A phenylalanine on a loop of the target is the landmark of this site, and in the starting model all three CDRs of the nanobody binder touch it. The target is molybdopterin converting factor subunit 1 from an Oligoflexia bacterium. Nothing here is measured: both the structures and the effects on binding are computational predictions.

Target sequence: MTQILKSIEVKYFAILREQANLSEERVEVAADCRTYGELYALLKEKHSFTLPLKMIQVAVDDRFASLDHEIRESARVVFIPPVAGG

Starting nanobody: QVQLQESGGGLVQAGGSLRLSCAASGGISSFFIMAWFRQAPGKAREFAAGILVELGVTDYEDSVKGRFTISRDNAKNTMYLQMNSLKPEDTAVYYCAAVRLSPVPQPNYEDAYDYWGKGTQVTVSS

The two are predicted to dock like this:
């Protein structure tokens, strides 16, 4: 039986962009990857990101989001690391 | 130190428009998120709109989405709220708020924000 995958577009900034060596990618994940926090954990392993989940902000489809929100098919996800204040 | 000062409030007829401004004395570029909250008479202060200052990502409470637009101008050290198609239900004191440190797990709640203006009254008559 064909496993159902979610297709997610992910954008990276700052140290995440540097560590991934790309600014954005399309990612397919299994349905048991349920939340944006779980998505970050997979991508952290893939790209060897150094920042732990607790330091990451997420936005989805041009709205503020939570790492514990459920992944939507075709979501446009932005992972935002800490940025230097002024 | 840093002070937020709202302006642009006033009395307007339903269907009208107002633009609120929030000037930051130290500039806005050091803030991670800036937001507008509003407090209607007898109600809790509630999130209306917010912006990630550097990236420009915005969010809106559902009751204002499509009518309100948050923006910022780093050169003028100012955040704006353009309010169109105003309704009597939009009557409230509007507060500018900001926070420097990321991440902000719940940016829709007032306790996420460290800096607050004193508020500007918006009154929409029917």
């Amino acid at each position: 039986m064909t496993q159902i995958l979610k297709s997610i577009e992910v954008k990276y900034f700052a140290i995440l962009r540097e560590q991934a060596n790309l600014s954005e990618e399309r990612v397919e994940v299994a349905a048991d990857c349920r939340t944006y926090g779980e998505l970050y954990a997979l991508l952290k392993e893939k790209h060897s990101f150094t920042l732990p989940l607790k330091m990451i902000q997420v936005a989805v489809d041009d709205r503020f989001a939570s790492l514990d929100h459920e992944i939507r098919e075709s979501a446009r996800v932005v992972f935002i690391p800490p940025v230097a204040g002024g | 130190q840093v002070q937020l000062q709202e302006s642009g409030g006033g009395l307007v007829q339903a269907g009208g428009s107002l633009r609120l401004s929030c000037a930051a004395s130290g500039g806005i570029s050091s803030f991670f998120i800036m937001a507008w909250f509003r407090q209607a008479p007898g109600k809790a202060r509630e999130f209306a709109a917010g912006i990630l200052v550097e990236l420009g990502v915005t969010d809106y409470e559902d009751s204002v989405k499509g009518r309100f637009t948050i923006s910022r101008d780093n050169a003028k050290n100012t955040m704006y709220l353009q309010m169109n198609s105003l309704k009597p239900e939009d009557t409230a004191v509007y507060y500018c708020a900001a926070v420097r440190l990321s991440p902000v797990p719940q940016p829709n709640y007032e306790d996420a924000y460290d800096y607050w203006g004193k508020g500007t009254q918006v009154t929409v008559s029917s």

Numbering is sequential along each chain, with no antibody scheme, and the landmark is target F64. Every swap is in the binder, and each mutant is built on and compared with the incumbent, the best design so far.

If we swap D to I at position 59, in CDR2, the binder is predicted to bind better. The aspartate packs against target R63 and F64 and forms a salt bridge with R63. Isoleucine gives up the bridge, keeps both neighbours and adds target D62, while binder Y60 gains a backbone hydrogen bond to that same residue. A nonpolar side chain beside the F64 ring seems worth more than the charge pair, even with some CDR1 contacts lost. This mutant becomes the incumbent.

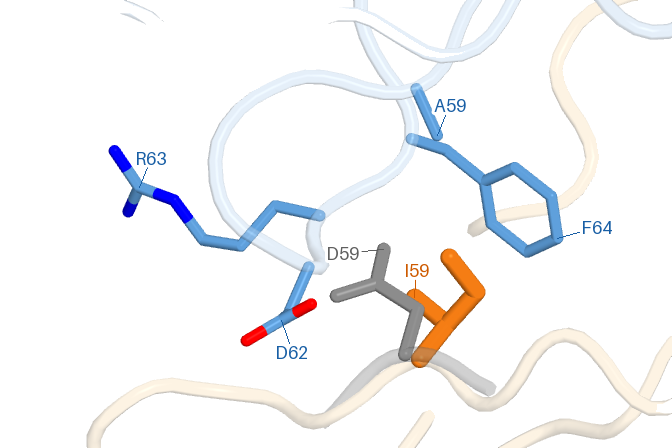
D to I at position 59 near target D62, R63 and F64, with the old side chain gray, the new one orange and target residues blue. Each close-up shows one of several predicted models, with close polar atoms joined by dashes; some don't hold up in repeat predictions, and the text doesn't count them.

The next change is P to R at position 103, in CDR3, and the predicted outcome is a steep decline. Proline rests against target Q57, whereas the arginine mutant finds no reliable binding pose. A long, charged side chain may fit poorly here, and the loop also loses proline's rigidity.

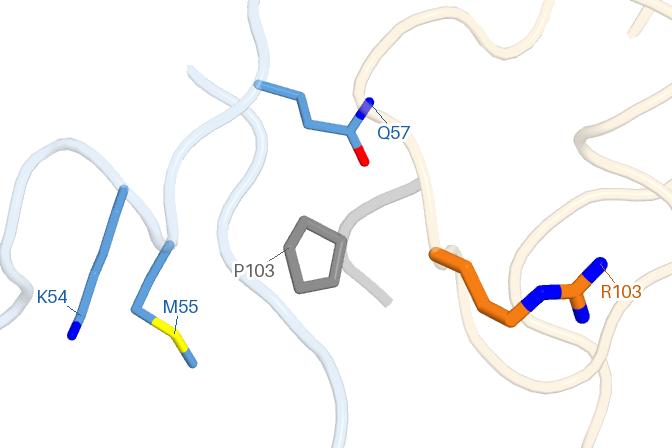
P to R at position 103, overlaid on the earlier pose near target K54, M55 and Q57.

The binder with T to H at position 58 and L to R at position 101 should bind more avidly than the incumbent, by prediction. Position 58, in CDR2, only grazes target D62 either way, and position 101, in CDR3, has no lasting target contact before or after. The contacts don't explain the gain, and neither swap can claim it alone. Both carry forward.

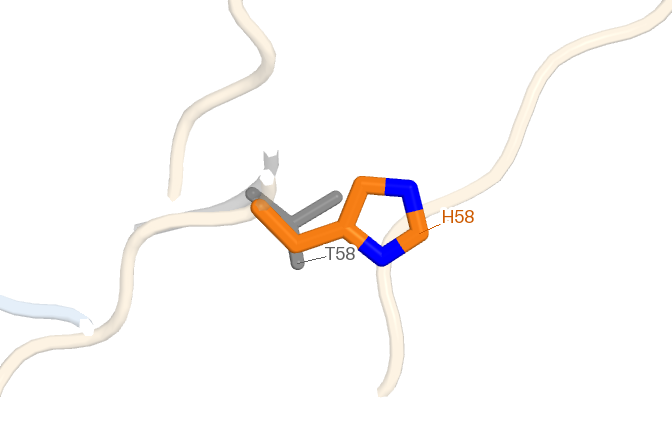
T to H at position 58, with no target residue close enough to draw.

S to Y at position 102, in CDR3, is classed as affinity-reducing in the prediction. Serine sits against target P82 and hydrogen bonds to the backbone of V83. Tyrosine reaches much further, touching target M55, Q57, I80, P81 and P82 and hydrogen bonding to the backbone of the first three. However, the V83 bond goes, and binder P103 comes off target Q57. The ring may be crowding its own loop out of position.

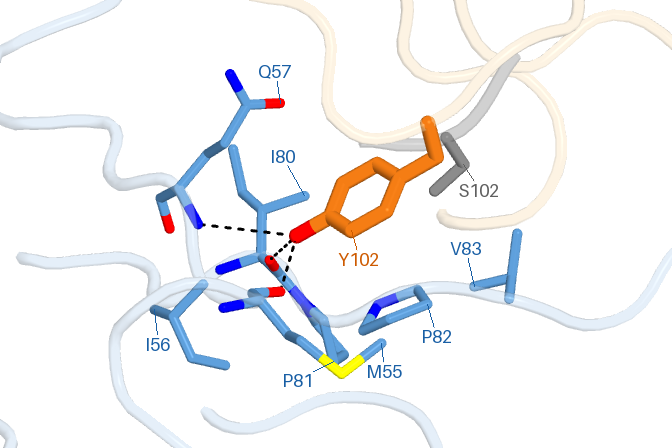
S to Y at position 102 among target M55, Q57, I80, P81, P82 and V83.

With F to L at position 32 and S to A at position 102, predicted affinity falls sharply. In the incumbent, the CDR1 phenylalanine lies against target I80 and V83, and the serine bonds to the V83 backbone. The mutant has no dependable pose. Losing the ring, the hydroxyl or both could be responsible, since each helps hold the same stretch of target.

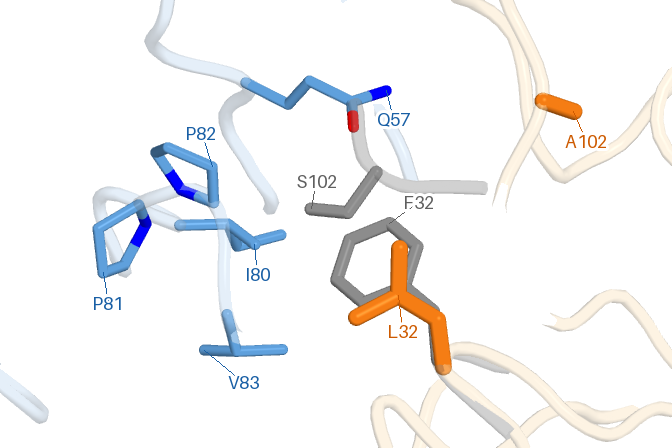
F to L at position 32 and S to A at position 102, overlaid on the earlier pose near target Q57, I80, P82 and V83.

If we swap I to D at position 59 and S to I at position 102, the binder is expected to bind far worse. The model cannot place it with confidence. The first swap undoes the isoleucine packing on target D62, R63 and F64, and the second puts a branched hydrocarbon where a hydroxyl meets the target backbone. The starting design docks with D59, which casts suspicion on I102, but the effects aren't separated.

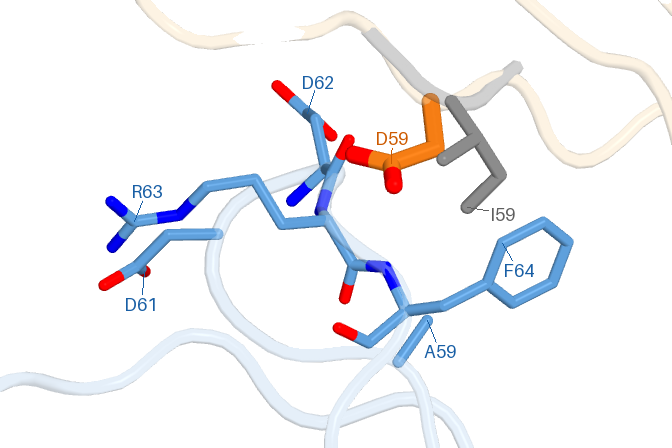
I to D at position 59, overlaid on the earlier pose near target D62, R63 and F64.

Another mutant combines S to T at position 29 with H to N at position 58, and the predicted outcome is essentially no change. Position 29, in CDR1, makes no steady contact as either residue, and 58 still just brushes target D62. Binder L55 slips off target V83 at no evident cost. The incumbent stays.

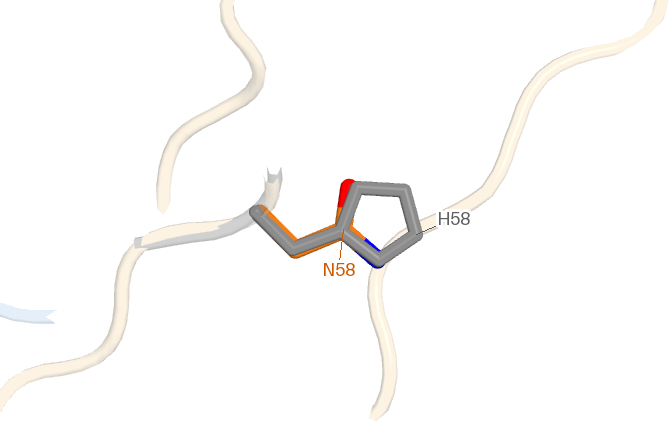
H to N at position 58, with no target residue within drawing range.

The binder with I to A at position 33, in CDR1, is predicted to bind far less avidly than the incumbent. The isoleucine only skims target F64, yet with alanine no convincing complex emerges. That light contact hardly explains so large a loss, so the side chain may also brace the binder's own surface around the ring.

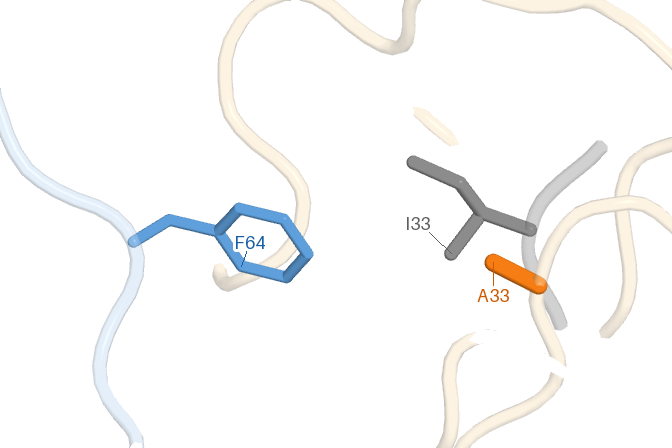
I to A at position 33 beside target F64.

L to I at position 52, in CDR2, comes out as affinity-enhancing in the prediction. Both isomers pack against target F64 and I80, so the contacts alone don't tell us why. Branching closer to the backbone may fit the space between those hydrophobic residues more snugly. I52 joins the incumbent.

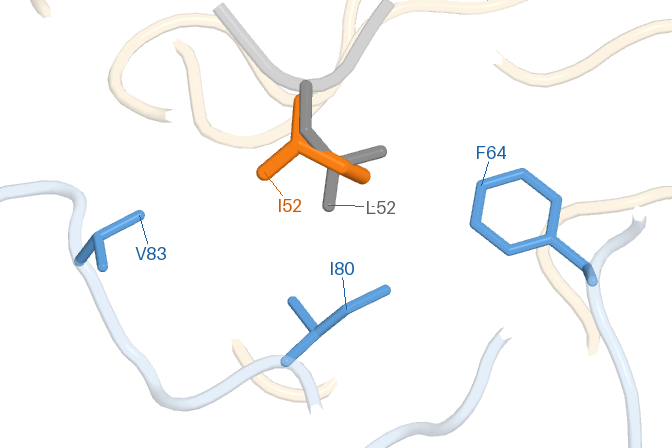
L to I at position 52 near target F64, I80 and V83.

With Y to F at position 113, in CDR3, computed affinity drops steeply. The tyrosine has only a glancing contact with target F64, but removing its hydroxyl leaves the binder without a trustworthy pose. Perhaps that group helps hold CDR3 in shape, though the target contacts cannot confirm it.

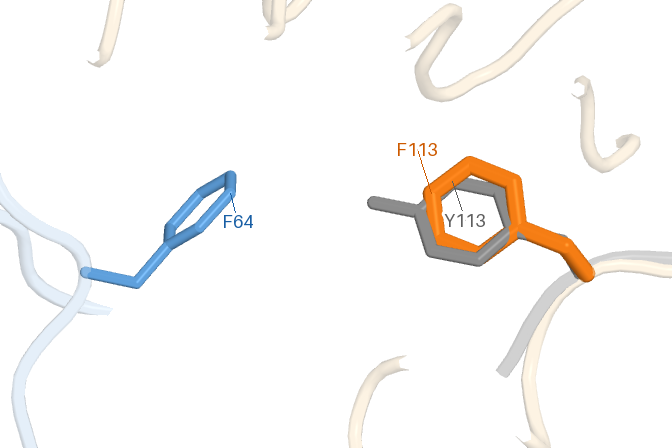
Y to F at position 113, overlaid on the earlier pose beside target F64.

If we swap S to Y at position 102 and Q to G at position 106, predicted binding gets much worse. Serine now just packs on target P82. Tyrosine again spreads out, over target M55, Q57, P81 and P82, with hydrogen bonds to the M55 and I80 backbone. Position 106, also in CDR3, has no stable contact either way, though glycine could loosen the loop.

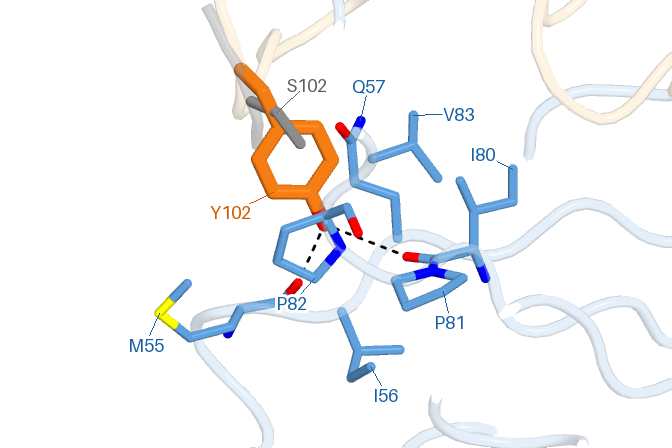
S to Y at position 102 near target M55, Q57, I80, P81 and P82.

Changing V to A at position 57, in CDR2, brings a large predicted decline. Valine packs against target F13, and alanine no longer holds any target residue. Nearby, binder L55 shifts from target V83 to I80. The likely cost is leaving the F13 ring without this hydrophobic partner.

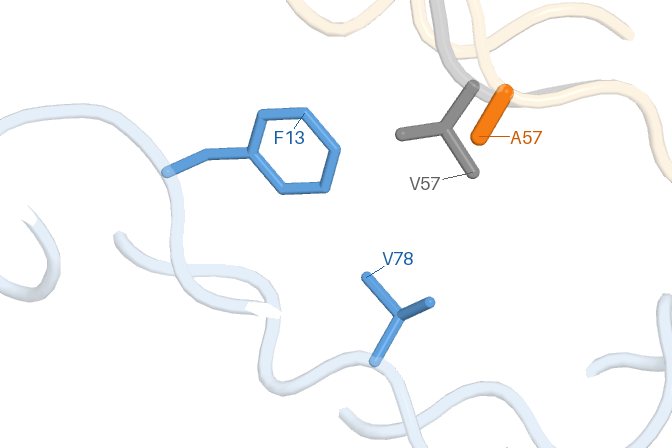
V to A at position 57 near target F13 and V78.

The binder with S to Y at position 102 alone, now on the I52 background, is expected to bind much less avidly than the incumbent. Where serine touches only target P82, tyrosine packs on Q57, P81 and P82 and bonds to the M55 and I80 backbone. A large loss therefore doesn't need the glycine at 106. The extra contacts apparently fail to pay for accommodating the ring.

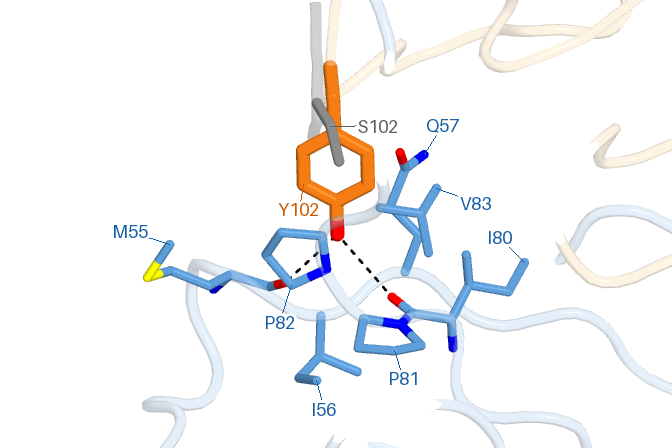
S to Y at position 102 alongside target M55, Q57, I80, P81 and P82.

F to V at position 32 is classed as strongly affinity-reducing in the prediction. Phenylalanine spans target Q57, I80 and V83, while valine reaches only V83. The losses spread, too: binder I33 leaves target F64, S102 leaves target P82 and P103 leaves target Q57. This suggests that the large ring helps seat both CDR1 and CDR3.

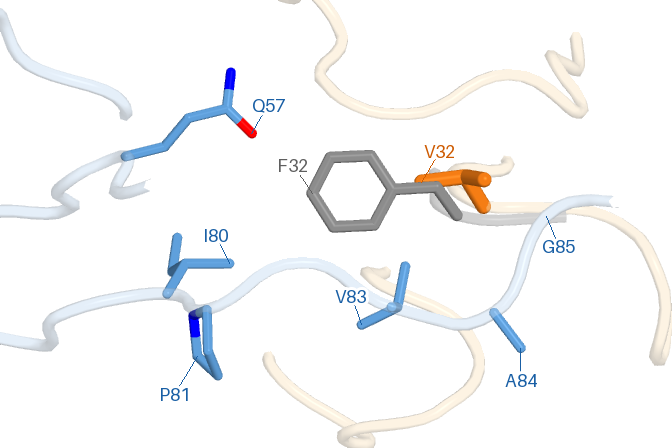
F to V at position 32 near target Q57, I80 and V83.

With P to A at position 103, predicted affinity falls. Proline packs on target M55 and Q57, and alanine keeps hold of neither. Binder F32 also loses target Q57, and binder I33 and N108 lose target F64. Since even a small, neutral replacement costs something, proline's ring shape and backbone restraint probably matter in themselves.

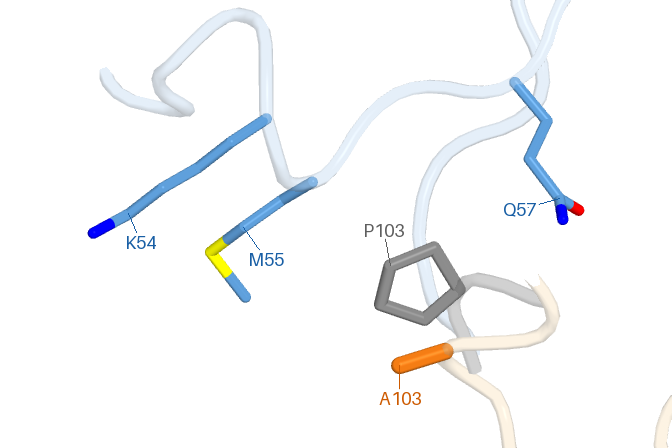
P to A at position 103 near target K54, M55 and Q57.

If we swap I to W at position 52 and P to S at position 103, the binder is predicted to bind far worse. No credible pose remains. Tryptophan may be too large for isoleucine's place against target F64 and I80, and serine removes the proline that meets target M55 and Q57. The blame can't be divided.

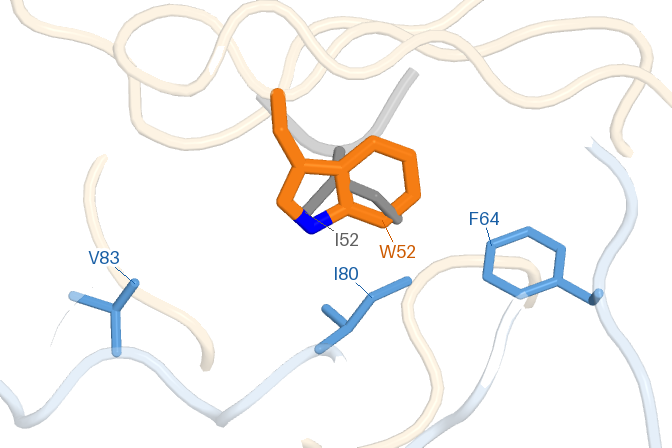
I to W at position 52 near target F64, I80 and V83.

The next change pairs P to K at position 103 with Y to A at position 113, and the computed outcome is a severe decline. Again the model settles on no firm pose. The proline contacts with target M55 and Q57 are sacrificed along with the tyrosine bordering target F64. Both positions have already proved sensitive to single swaps, so either could be enough.

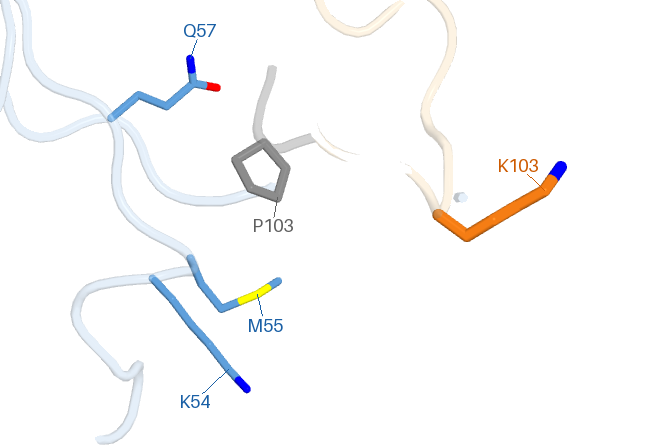
P to K at position 103, overlaid on the earlier pose near target K54, M55 and Q57.

The binder with I to L at position 33 and H to T at position 58 is predicted to bind more avidly than the incumbent. Leucine keeps the packing on target F64, and the restored threonine, like histidine, scarcely meets target D62. Binder E54 gains a hydrogen bond to the backbone of target A84, while binder F32 loses target Q57 and S102 loses target P82. A subtle reseating around F64 is plausible, but neither swap is tested alone. Both are kept.

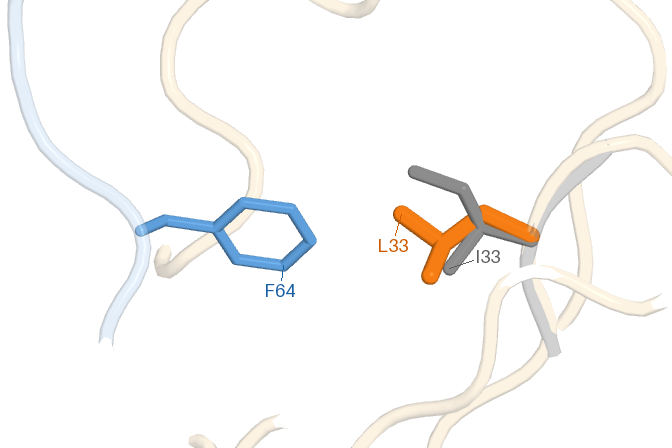
I to L at position 33 beside target F64.

That mutant is the best overall, with a confidently modelled interface and far better predicted binding than the start. It differs from the starting nanobody at L33, I52, I59 and R101.

Final sequence: QVQLQESGGGLVQAGGSLRLSCAASGGISSFFLMAWFRQAPGKAREFAAGIIVELGVTIYEDSVKGRFTISRDNAKNTMYLQMNSLKPEDTAVYYCAAVRRSPVPQPNYEDAYDYWGKGTQVTVSS

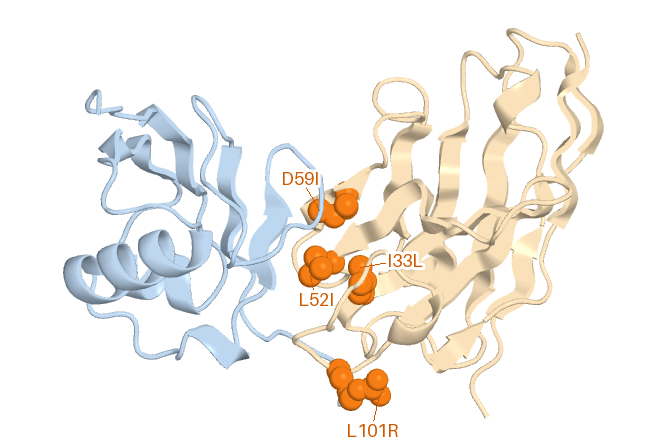
The final complex, with the target pale blue, the binder pale orange and side chains that differ from the start as orange spheres.

For this target, the predictions favor a close, mostly hydrophobic collar around its F64, supplied by binder L33, F47, I52, I59, P107 and N108. Positions 33, 52 and 59 do best with medium-sized aliphatic side chains, and at 59 isoleucine beats a salt-bridging aspartate. The neighbouring nonpolar surface wants binder F32's large ring against target I80 and V83, and binder V57 against target F13 and V78. Polar contacts complete the model: binder Y60 and K65 engage target D62, binder D62 pairs with target R63, and binder E54 and V104 hydrogen bond to target A84 and Q57, respectively.

In CDR3, the predictions favor keeping the small serine at 102, the proline at 103 against target M55, and the tyrosine at 113 with its hydroxyl. They argue against shrinking 32, 33 or 57, replacing P103, or putting tyrosine at 102 for the sake of extra contacts.